# Reworking a nanobody against a head-tail adaptor protein

The target is a head-tail adaptor protein from Hyphomicrobiales, and the sequence shown may be only one domain of it.

Target sequence: MIDPGRLKTRLTILAPVETPDGQGGVARDYATQATVWAAVTPLSARGEVAADAAGAVVRVRITLRSNVELGLQHRLRDRGRDYRVVSIRAIEDGRFNEIDAEQRVE

Starting nanobody, numbered sequentially along the chain: QVQLVESGGGSVQAGGSLRLSCAASGSIDRILTMAWFRQAPGKGREGVAVITDTTYYADAVKGRFTISQDNAKNTLYLQMNSLKPEDTAMYYCAASENGYEGYYGLKPSYYDYWGQGTQVTVSS

Co-folded model of the target and the binder:
């Protein structure tokens, strides 16, 4: 059972917004949907860079309540750092979501 | 651990005005969004007005209703002008620890704390 008091980080959820670019296509930007309380746990040691085929990344695990719209196209902002959503998993009978997220740091 | 108490409801003729108040108490320091909802008999609860750092209104009330807070942020208000019979409903104060932008704040399932409501009746 997750204690809501452990959700101590103010996290911004950014929703994708597509706007016409004036040339028949769209530009994809991000706008704030909500600011939520979350737990953010590093999945790699501080200052350590994990090597993979796509280069260096910083990985985090985020826990938040399921009272927001969140999908793979959203971005998560924590203290000025934007993360892309890698996976979303419902936990605690759907009351919370557990998210793996990453930022490329090359 | 947050308590919300509405007041100011009543009966009024169409075209009239009412001002609703919602007193908030308890552990309010983590509240980022407050809102007014309403529910007519036999219908679902619908969002009316939302306040965070900014305000957002349902289309049906835009231009007629104004949501505001006092400086202490302990009291939420809804000024309702140009009232119509269609505005007849139980009005609820609601609060969330999330800070919702725009129309996201109109979804009642996103709110943790609710008042017991105050009745507004608008007669022809």
């Amino acid at each position: 059972m997750i204690d809501p008091g452990r959700l101590k980080t103010r996290l911004t959820i950014l929703a994708p917004v597509e706007t016409p670019d004036g040339q028949g296509g769209v530009a994809r930007d991000y706008a704030t949907q909500a600011t939520v309380w979350a737990a953010v746990t590093p999945l790699s040691a501080r200052g350590e860079v994990a090597a993979d085929a796509a280069g260096a990344v910083v990985r985090v695990r985020i826990t938040l309540r399921s009272n927001v719209e969140l999908g793979l196209q959203h971005r998560l902002r924590d203290r000025g750092r934007d993360y892309r959503v890698v996976s979303i998993r419902a936990i605690e009978d759907g009351r919370f979501n557990e998210i793996d997220a990453e930022q490329r740091v090359e | 651990q947050v308590q919300l108490v509405e007041s100011g409801g009543g009966s009024v003729q169409a075209g009239g005005s009412l001002r609703l108040s919602c007193a908030a108490s308890g552990s309010i320091d983590r509240i980022l969004t407050m809102a007014w909802f309403r529910q007519a008999p036999g219908k679902g609860r619908e969002g009316v007005a939302v306040i965070t750092d900014t305000t957002y209104y349902a289309d049906a009330v835009k231009g007629r209703f104004t949501i505001s807070q006092d400086n202490a942020k302990n009291t939420l208000y809804l000024q309702m002008n140009s009232l119509k019979p269609e505005d007849t409903a139980m009005y609820y104060c609601a609060a969330s620890e999330n800070g919702y932008e725009g129309y996201y704040g109109l979804k009642p399932s996103y709110y943790d704390y609710w008042g017991q409501g105050t009745q507004v009746t608008v007669s022809s």

The structures here are computed models, and whether each change helps or hurts binding is likewise a computational prediction that no measurement has confirmed.

## 1. G99D with Y104Q

Here G99D and Y104Q are examined together. Binding to the target is predicted to be strongly diminished by the pair, so the working design remains the starting nanobody.

Both positions lie in CDR3. In the working design, Gly99 pairs backbone to backbone with the target's Thr35 through a hydrogen bond, and Tyr104 packs against the target's Gln33. The model of the variant is too uncertain to show what replaces these contacts. One inference is that a charged side chain is poorly accommodated where glycine had none, but the pair does not separate the two effects.

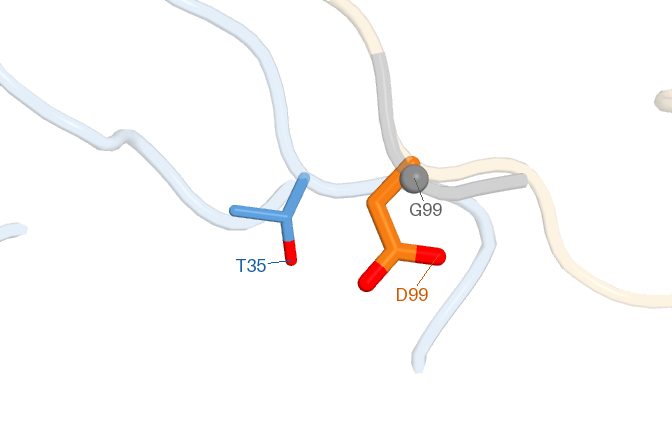
Close-up of G99D, with the old side chain in gray, the new one in orange and the target's Thr35 in blue. The close-ups each come from a single predicted structure, whose polar contacts are dashed; the text counts only contacts that most of the models share.

## 2. R30E with G99N

The predicted affinity of the R30E and G99N variant for the target decreases by a large margin. The working design is unchanged.

Arg30, in CDR1, reaches the target with its side chain, which hydrogen-bonds to the backbone of Leu7 and packs against Trp37. R30E reverses the charge there, while G99N puts a polar side chain beside Thr35, where glycine makes its backbone pairing. The variant's placement on the target is not reliable enough to read new contacts from. The charge reversal and the added bulk are both plausible causes, and this round cannot choose between them.

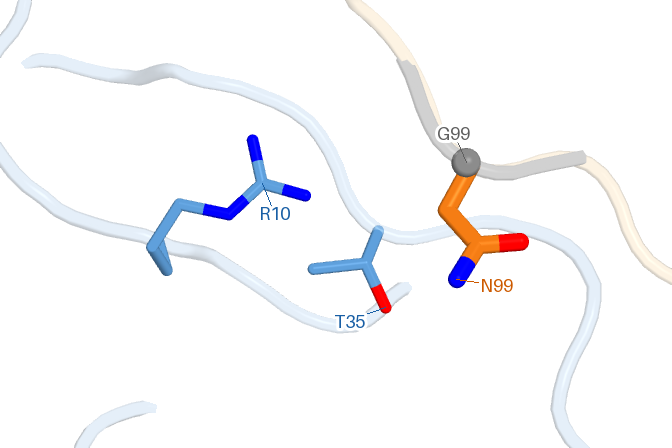
Close-up of G99N near the target's Arg10 and Thr35.

## 3. N98Y with Y110N

N98Y with Y110N: binding is predicted to deteriorate severely versus the working design, which therefore stays in place.

Both residues are in CDR3 and both meet the target's Asn67. Asn98 hydrogen-bonds to it and also packs on Val36, while Tyr110 packs on Asn67 and Val68. The two substitutions put an aromatic ring where a small polar residue sat, and a small polar residue where a ring sat. No trustworthy pose emerges for the variant. A likely reason is that Asn110 offers too little nonpolar surface to cover Val68, though N98Y may contribute as much.

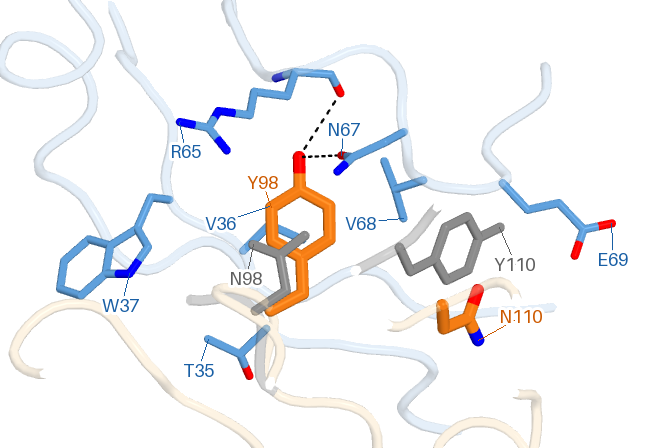
Close-up of N98Y and Y110N, with the target's Thr35, Val36, Trp37, Arg65, Asn67, Val68 and Glu69.

## 4. Y104L

Here Y104L is examined alone. Binding to the target is predicted to be essentially unaffected by it, and the working design keeps Tyr104.

Tyr104 packs on the target's Gln33 from CDR3. Leucine is nonpolar but smaller and not aromatic, and in the model it makes only slight contact with Gln33. Since most of that packing disappears without a predicted penalty, the inference is that the tyrosine ring contributes little to binding here.

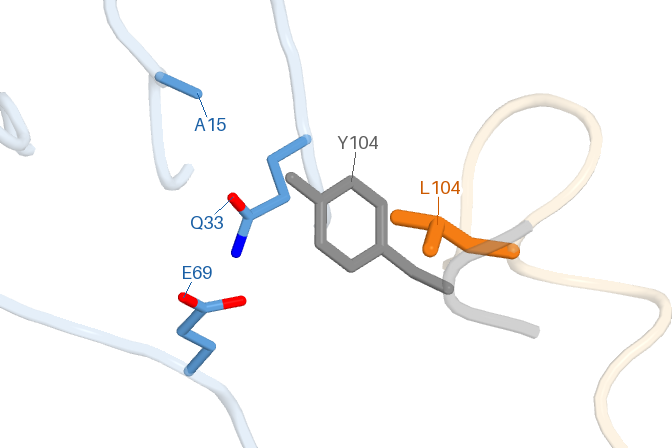
Close-up of Y104L near the target's Ala15, Gln33 and Glu69.

## 5. Y110F

The Y110F variant's predicted affinity for the target increases. The substitution is carried forward, so the working design now has Phe110.

This change removes only a hydroxyl group. Tyr110 packs on the target's Asn67 and Val68, and Phe110 packs on the same two residues, so the contacts themselves do not account for the gain. A reasonable inference is that the hydroxyl finds no partner on the target, and that a purely nonpolar ring is better suited to lying against Val68.

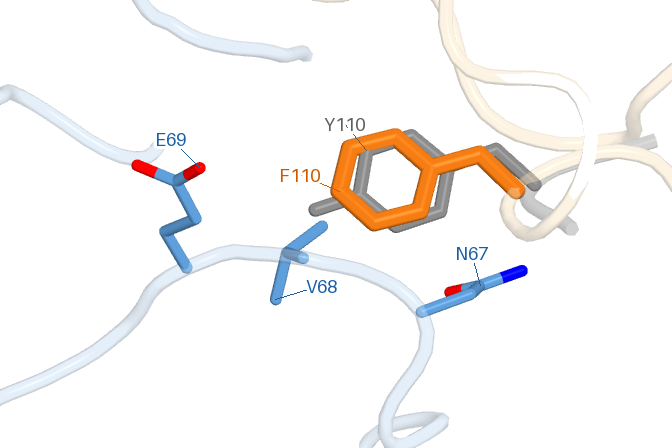
Close-up of Y110F against the target's Asn67, Val68 and Glu69.

## 6. L32S with Y100F

L32S with Y100F: binding is predicted to improve over the working design. Both substitutions are kept, joining Phe110.

In CDR1, Leu32 packs on the target's Arg10, whereas Ser32 hydrogen-bonds to it. In CDR3, Tyr100 packs on Ala34 and hydrogen-bonds to Asn67, both to its side chain and to its backbone. Phe100 keeps the packing and gives up those bonds. Nearby, Asn98 gains a hydrogen bond to the backbone of Asn67, Phe110 now also packs on Glu69, and the backbone of Glu97 bonds to Arg10 instead of Trp37. A polar serine plausibly suits the charged Arg10 better than leucine does, but the gain belongs to the pair.

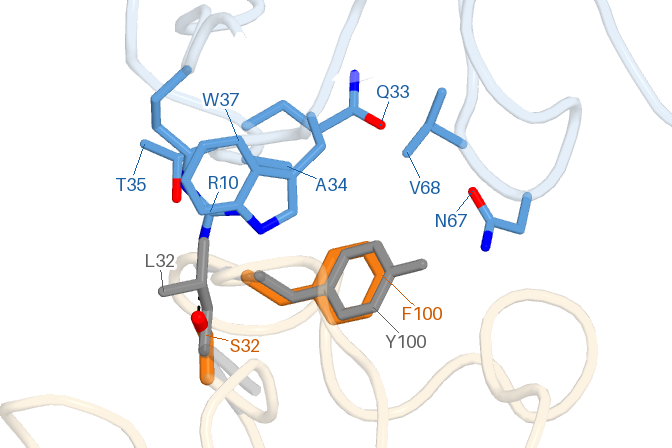
Close-up of Y100F and L32S, with the target's Arg10, Gln33, Ala34, Thr35, Trp37, Asn67 and Val68.

## 7. R30F with D112Q

Here R30F and D112Q are examined together. Binding to the target is predicted to be strongly diminished by them, and the working design is retained.

Asp112, in CDR3, forms a salt bridge with the target's Arg65 and a hydrogen bond to Asn67. Gln112 carries no charge, so the salt bridge is gone, and only a faint contact with Asn67 remains. At the other site, Phe30 makes no lasting contact with the target, so Arg30's bond to the backbone of Leu7 and its packing on Trp37 are lost too. The missing charge opposite Arg65 is a natural suspect, though not an isolated one.

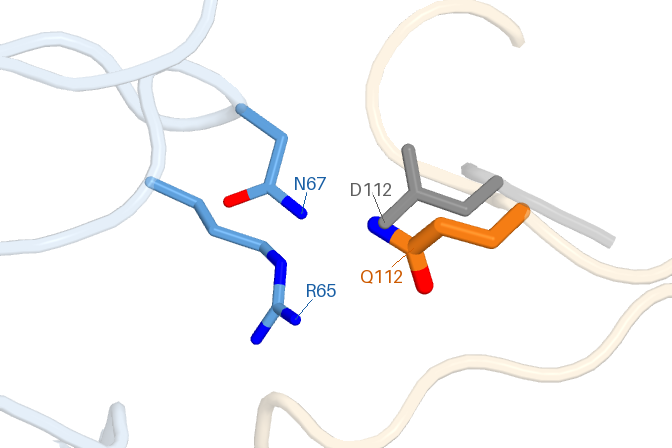
Close-up of D112Q near the target's Arg65 and Asn67.

## 8. N98R with G99L

The predicted affinity of the N98R and G99L variant for the target falls sharply. The working design stays as it was.

Asn98 packs on the target's Val36 and hydrogen-bonds to both the side chain and the backbone of Asn67. Next to it, the backbone of Gly99 bonds to Thr35, to its backbone and to its side chain. The substitutions introduce a long charged residue and a bulky nonpolar one side by side. The model gives no dependable position for either. The inference is that this stretch has little room for larger side chains, without saying which of the two matters more.

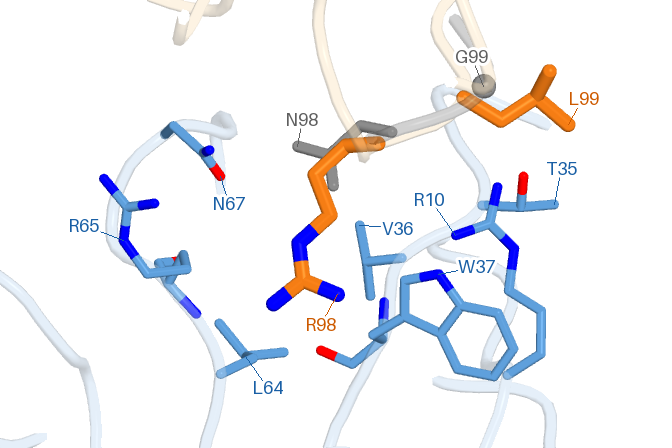
Close-up of N98R and G99L, the variant laid onto the earlier design's pose, with the target's Arg10, Thr35, Val36, Trp37, Leu64, Arg65 and Asn67.

## 9. R30G with E97D

R30G with E97D: binding is predicted to hold steady versus the working design, and neither substitution is taken up.

Gly30 has no side chain with which to reach the target, so Arg30's contacts with Leu7 and Trp37 vanish. Asp97 keeps the acidic charge of Glu97 on a shorter side chain, and its backbone still hydrogen-bonds to Arg10. Asn98 loses its bond to the backbone of Asn67. That so little changes in the prediction suggests that Arg30's contacts are worth less than they appear, unless E97D offsets their loss.

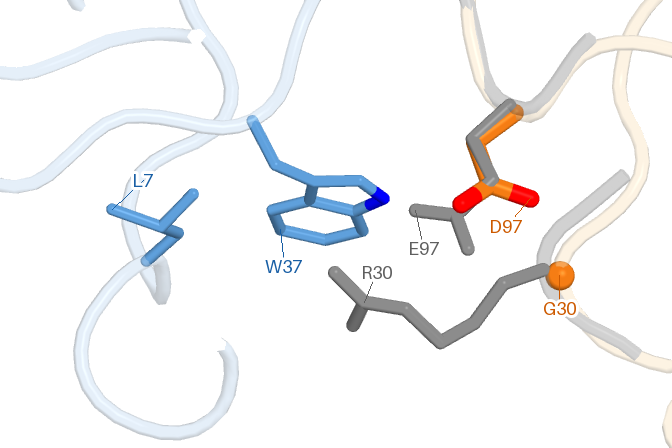
Close-up of E97D and R30G near the target's Leu7 and Trp37.

## 10. E97N with E101V

Here E97N and E101V are examined together. Binding to the target is predicted to be enhanced by them, and both enter the working design.

The listed contacts of these CDR3 residues do not change. Asn97 still hydrogen-bonds to the target's Arg10 through its backbone. Val101 still packs on Thr32 and Gln33 and keeps the backbone pairing with Gln33. The contacts therefore leave the gain unexplained. One inference is that nonpolar valine is a better packing surface than charged glutamate against two uncharged residues, but the share owed to E97N is unknown.

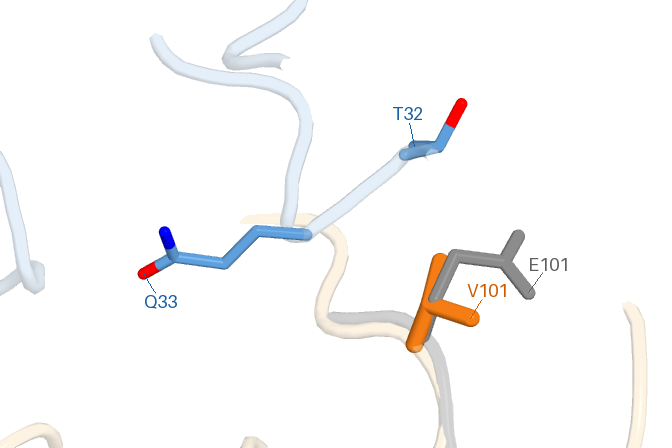
Close-up of E101V against the target's Thr32 and Gln33.

## 11. G99M with F110W

The predicted affinity of the G99M and F110W variant for the target decreases markedly. The working design keeps Gly99 and Phe110.

Met99 retains the backbone pairing with the target's Thr35 but loses the second bond, to that residue's side chain. Trp110 packs on Gln33, Val68 and Glu69 and adds hydrogen bonds to Asn67. Elsewhere, Asn98 swaps its bond to the Asn67 side chain for one to the backbone of Trp37, and Phe100 no longer packs on Ala34. New contacts do not rescue the prediction. The extra bulk at both positions probably disturbs the neighbouring fit.

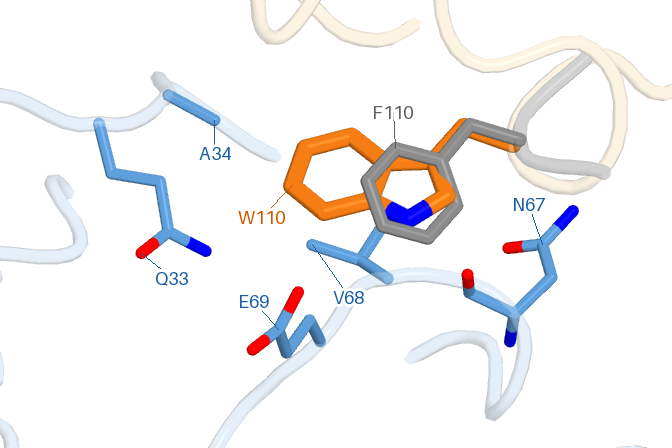
Close-up of F110W, with the target's Gln33, Ala34, Asn67, Val68 and Glu69.

## 12. Y104R

Y104R: binding is predicted to stay level with the working design, which keeps Tyr104.

Arg104 looks productive on paper. It packs on the target's Gln33, hydrogen-bonds to it and forms a salt bridge with Glu69. At the same time, the binder's Lys107 gives up its own salt bridge with Glu69, and Phe100 loses its packing on Ala34. The likely reason for the even result is that one positive charge simply takes over the acidic partner from another.

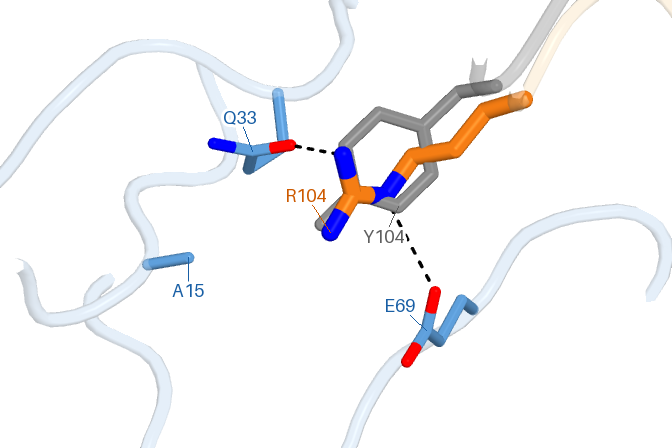
Close-up of Y104R near the target's Ala15, Gln33 and Glu69.

## 13. R30H with D112V

Here R30H and D112V are examined together. Binding to the target is predicted to be strongly diminished by the combination, so the working design stands.

His30 finds no stable contact in place of Arg30's. Val112 cannot form a salt bridge, and it only grazes the target's Arg65 and Asn67. New hydrogen bonds to Asn67, from Asn97 and from the backbone of Phe110, do not make up for this in the prediction. As with D112Q, the inference is that Arg65 needs a negative charge opposite it, although a change at position 30 again comes along.

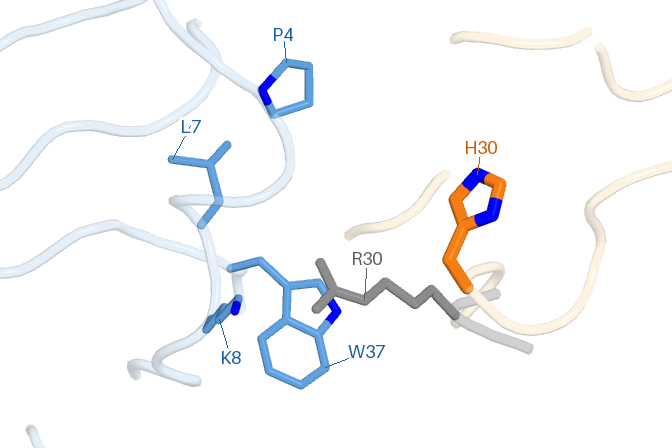
Close-up of R30H near the target's Pro4, Leu7, Lys8 and Trp37.

## 14. G99N with F110Y

The predicted affinity of the G99N and F110Y variant for the target drops substantially. Neither substitution is adopted.

Asn99 keeps the backbone pairing with the target's Thr35 and adds a hydrogen bond to Arg10. Tyr110 bonds to Gln33 and Glu69 but no longer packs on Asn67, and Asn98 loses its bond to the Asn67 side chain. More hydrogen bonds do not mean better predicted binding here. F110Y reverses the helpful change of round 5, yet the size of the drop suggests that a side chain at position 99 is also harmful.

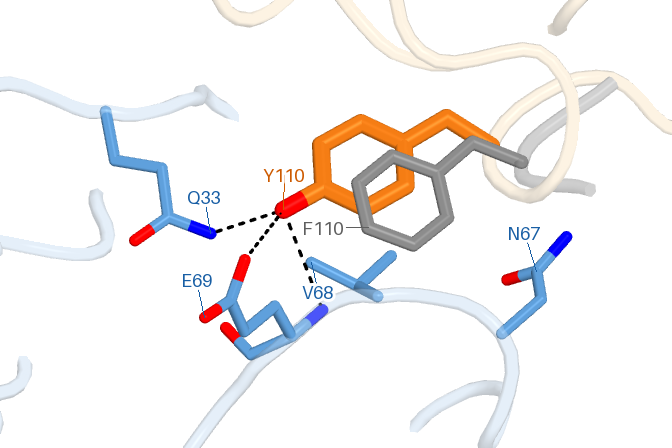
Close-up of F110Y, with the target's Gln33, Asn67, Val68 and Glu69.

## 15. F110V

F110V: binding is predicted to deteriorate severely versus the working design, and Phe110 remains.

With a single substitution, the effect can be assigned. Phe110 packs on the target's Asn67, Val68 and Glu69, while Val110 has only a weak contact with Asn67. Valine is nonpolar too, so polarity is not the issue. The inference is that it is too small to cover this patch, which calls for an aromatic ring.

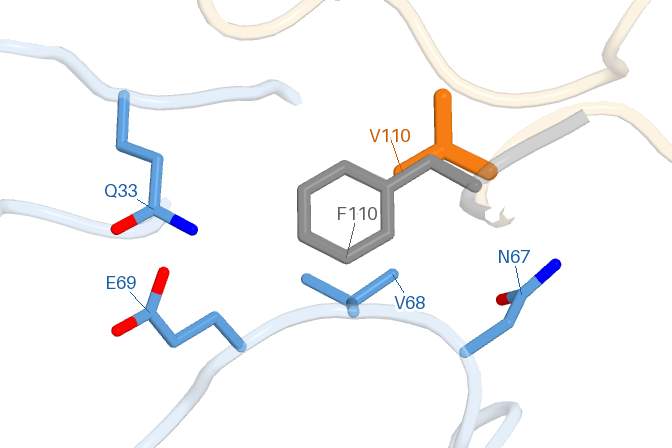
Close-up of F110V, with the target's Gln33, Asn67, Val68 and Glu69.

## 16. Y104Q

Here Y104Q is examined alone. Binding to the target is predicted to be largely unaffected by it, and the working design is unchanged.

Gln104 leaves the target's Gln33 and instead packs on Glu69 and hydrogen-bonds to its backbone. The binder's Tyr103 also picks up contacts with Glu69, while Phe100 loses its packing on Ala34. Gains and losses plausibly cancel. The result also casts light on round 1: since Y104Q seems harmless by itself here, G99D is the more likely source of that predicted loss, though the background differed.

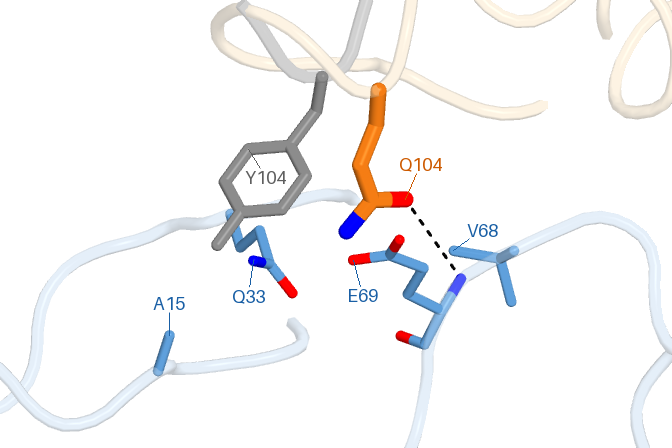
Close-up of Y104Q, with the target's Ala15, Gln33, Val68 and Glu69.

## 17. R30W

The R30W variant's predicted affinity for the target decreases, and the working design keeps Arg30.

Trp30 holds no steady contact with the target, so the bond to the backbone of Leu7 and the packing on Trp37 are both lost. That loss alone may not be the whole story, because R30G removes the same contacts and, alongside E97D, is predicted to be neutral. A large nonpolar side chain with nothing to rest on is a plausible additional burden.

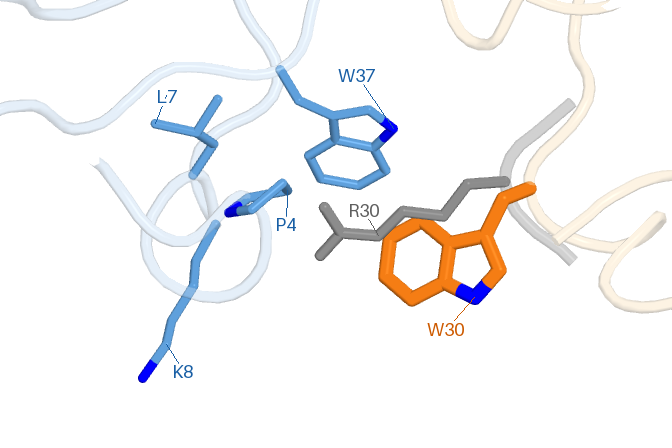
Close-up of R30W near the target's Pro4, Leu7, Lys8 and Trp37.

## The design that results

The best design overall is the one set in round 10. It carries L32S, E97N, Y100F, E101V and Y110F, and its predicted binding is far better than that of the starting nanobody.

Final nanobody sequence: QVQLVESGGGSVQAGGSLRLSCAASGSIDRISTMAWFRQAPGKGREGVAVITDTTYYADAVKGRFTISQDNAKNTLYLQMNSLKPEDTAMYYCAASNNGFVGYYGLKPSFYDYWGQGTQVTVSS

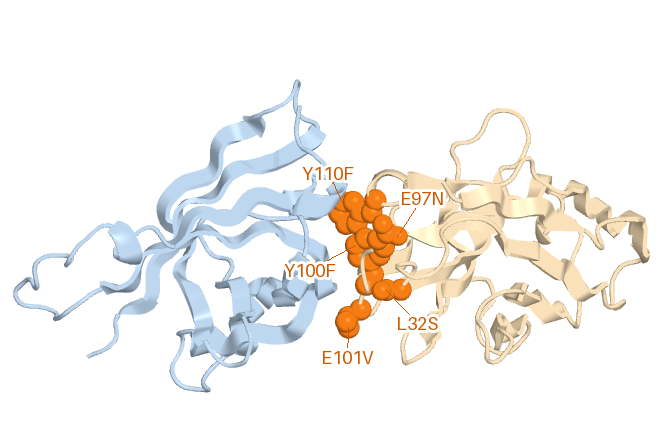
The whole final complex, with the target in pale blue, the binder in pale orange and the side chains that differ from the start as orange spheres.

## What this target wants from a binder

The predictions favor a CDR3 that lies along the target's Thr32 to Trp37 strand and reaches across to Arg65, Asn67, Val68 and Glu69.

Position 110 is the clearest lesson. It wants phenylalanine: tyrosine is predicted to be weaker, and valine much weaker. Asparagine and tryptophan also fail, though only in company with other changes.

Position 99 is best left as glycine, next to Thr35. Aspartate, asparagine, leucine and methionine all appear in variants with large predicted losses. Each has a partner substitution, so the case is strong but not isolated. Asn98 likewise appears best kept, since both larger replacements fail, again in pairs.

Position 112 should carry a negative charge to face Arg65. Neutral glutamine and valine both accompany large predicted losses, always with a change at position 30.

Position 101 accepts nonpolar valine against Thr32 and Gln33, and phenylalanine at 100 can pack on Ala34 without tyrosine's hydroxyl. Serine at 32 can hydrogen-bond to Arg10. These changes are favored only as parts of successful pairs.

Position 104 is permissive: tyrosine, leucine, arginine and glutamine are predicted to be about equal, so it is a poor place to look for affinity but a useful one for adjusting other properties. At position 30, arginine is a sound choice and glycine may be tolerated, while tryptophan is best avoided.

Finally, the predictions advise against counting contacts. Several variants gain hydrogen bonds and are still expected to bind less well, so fit, charge pairing and a well-placed aromatic ring deserve attention first.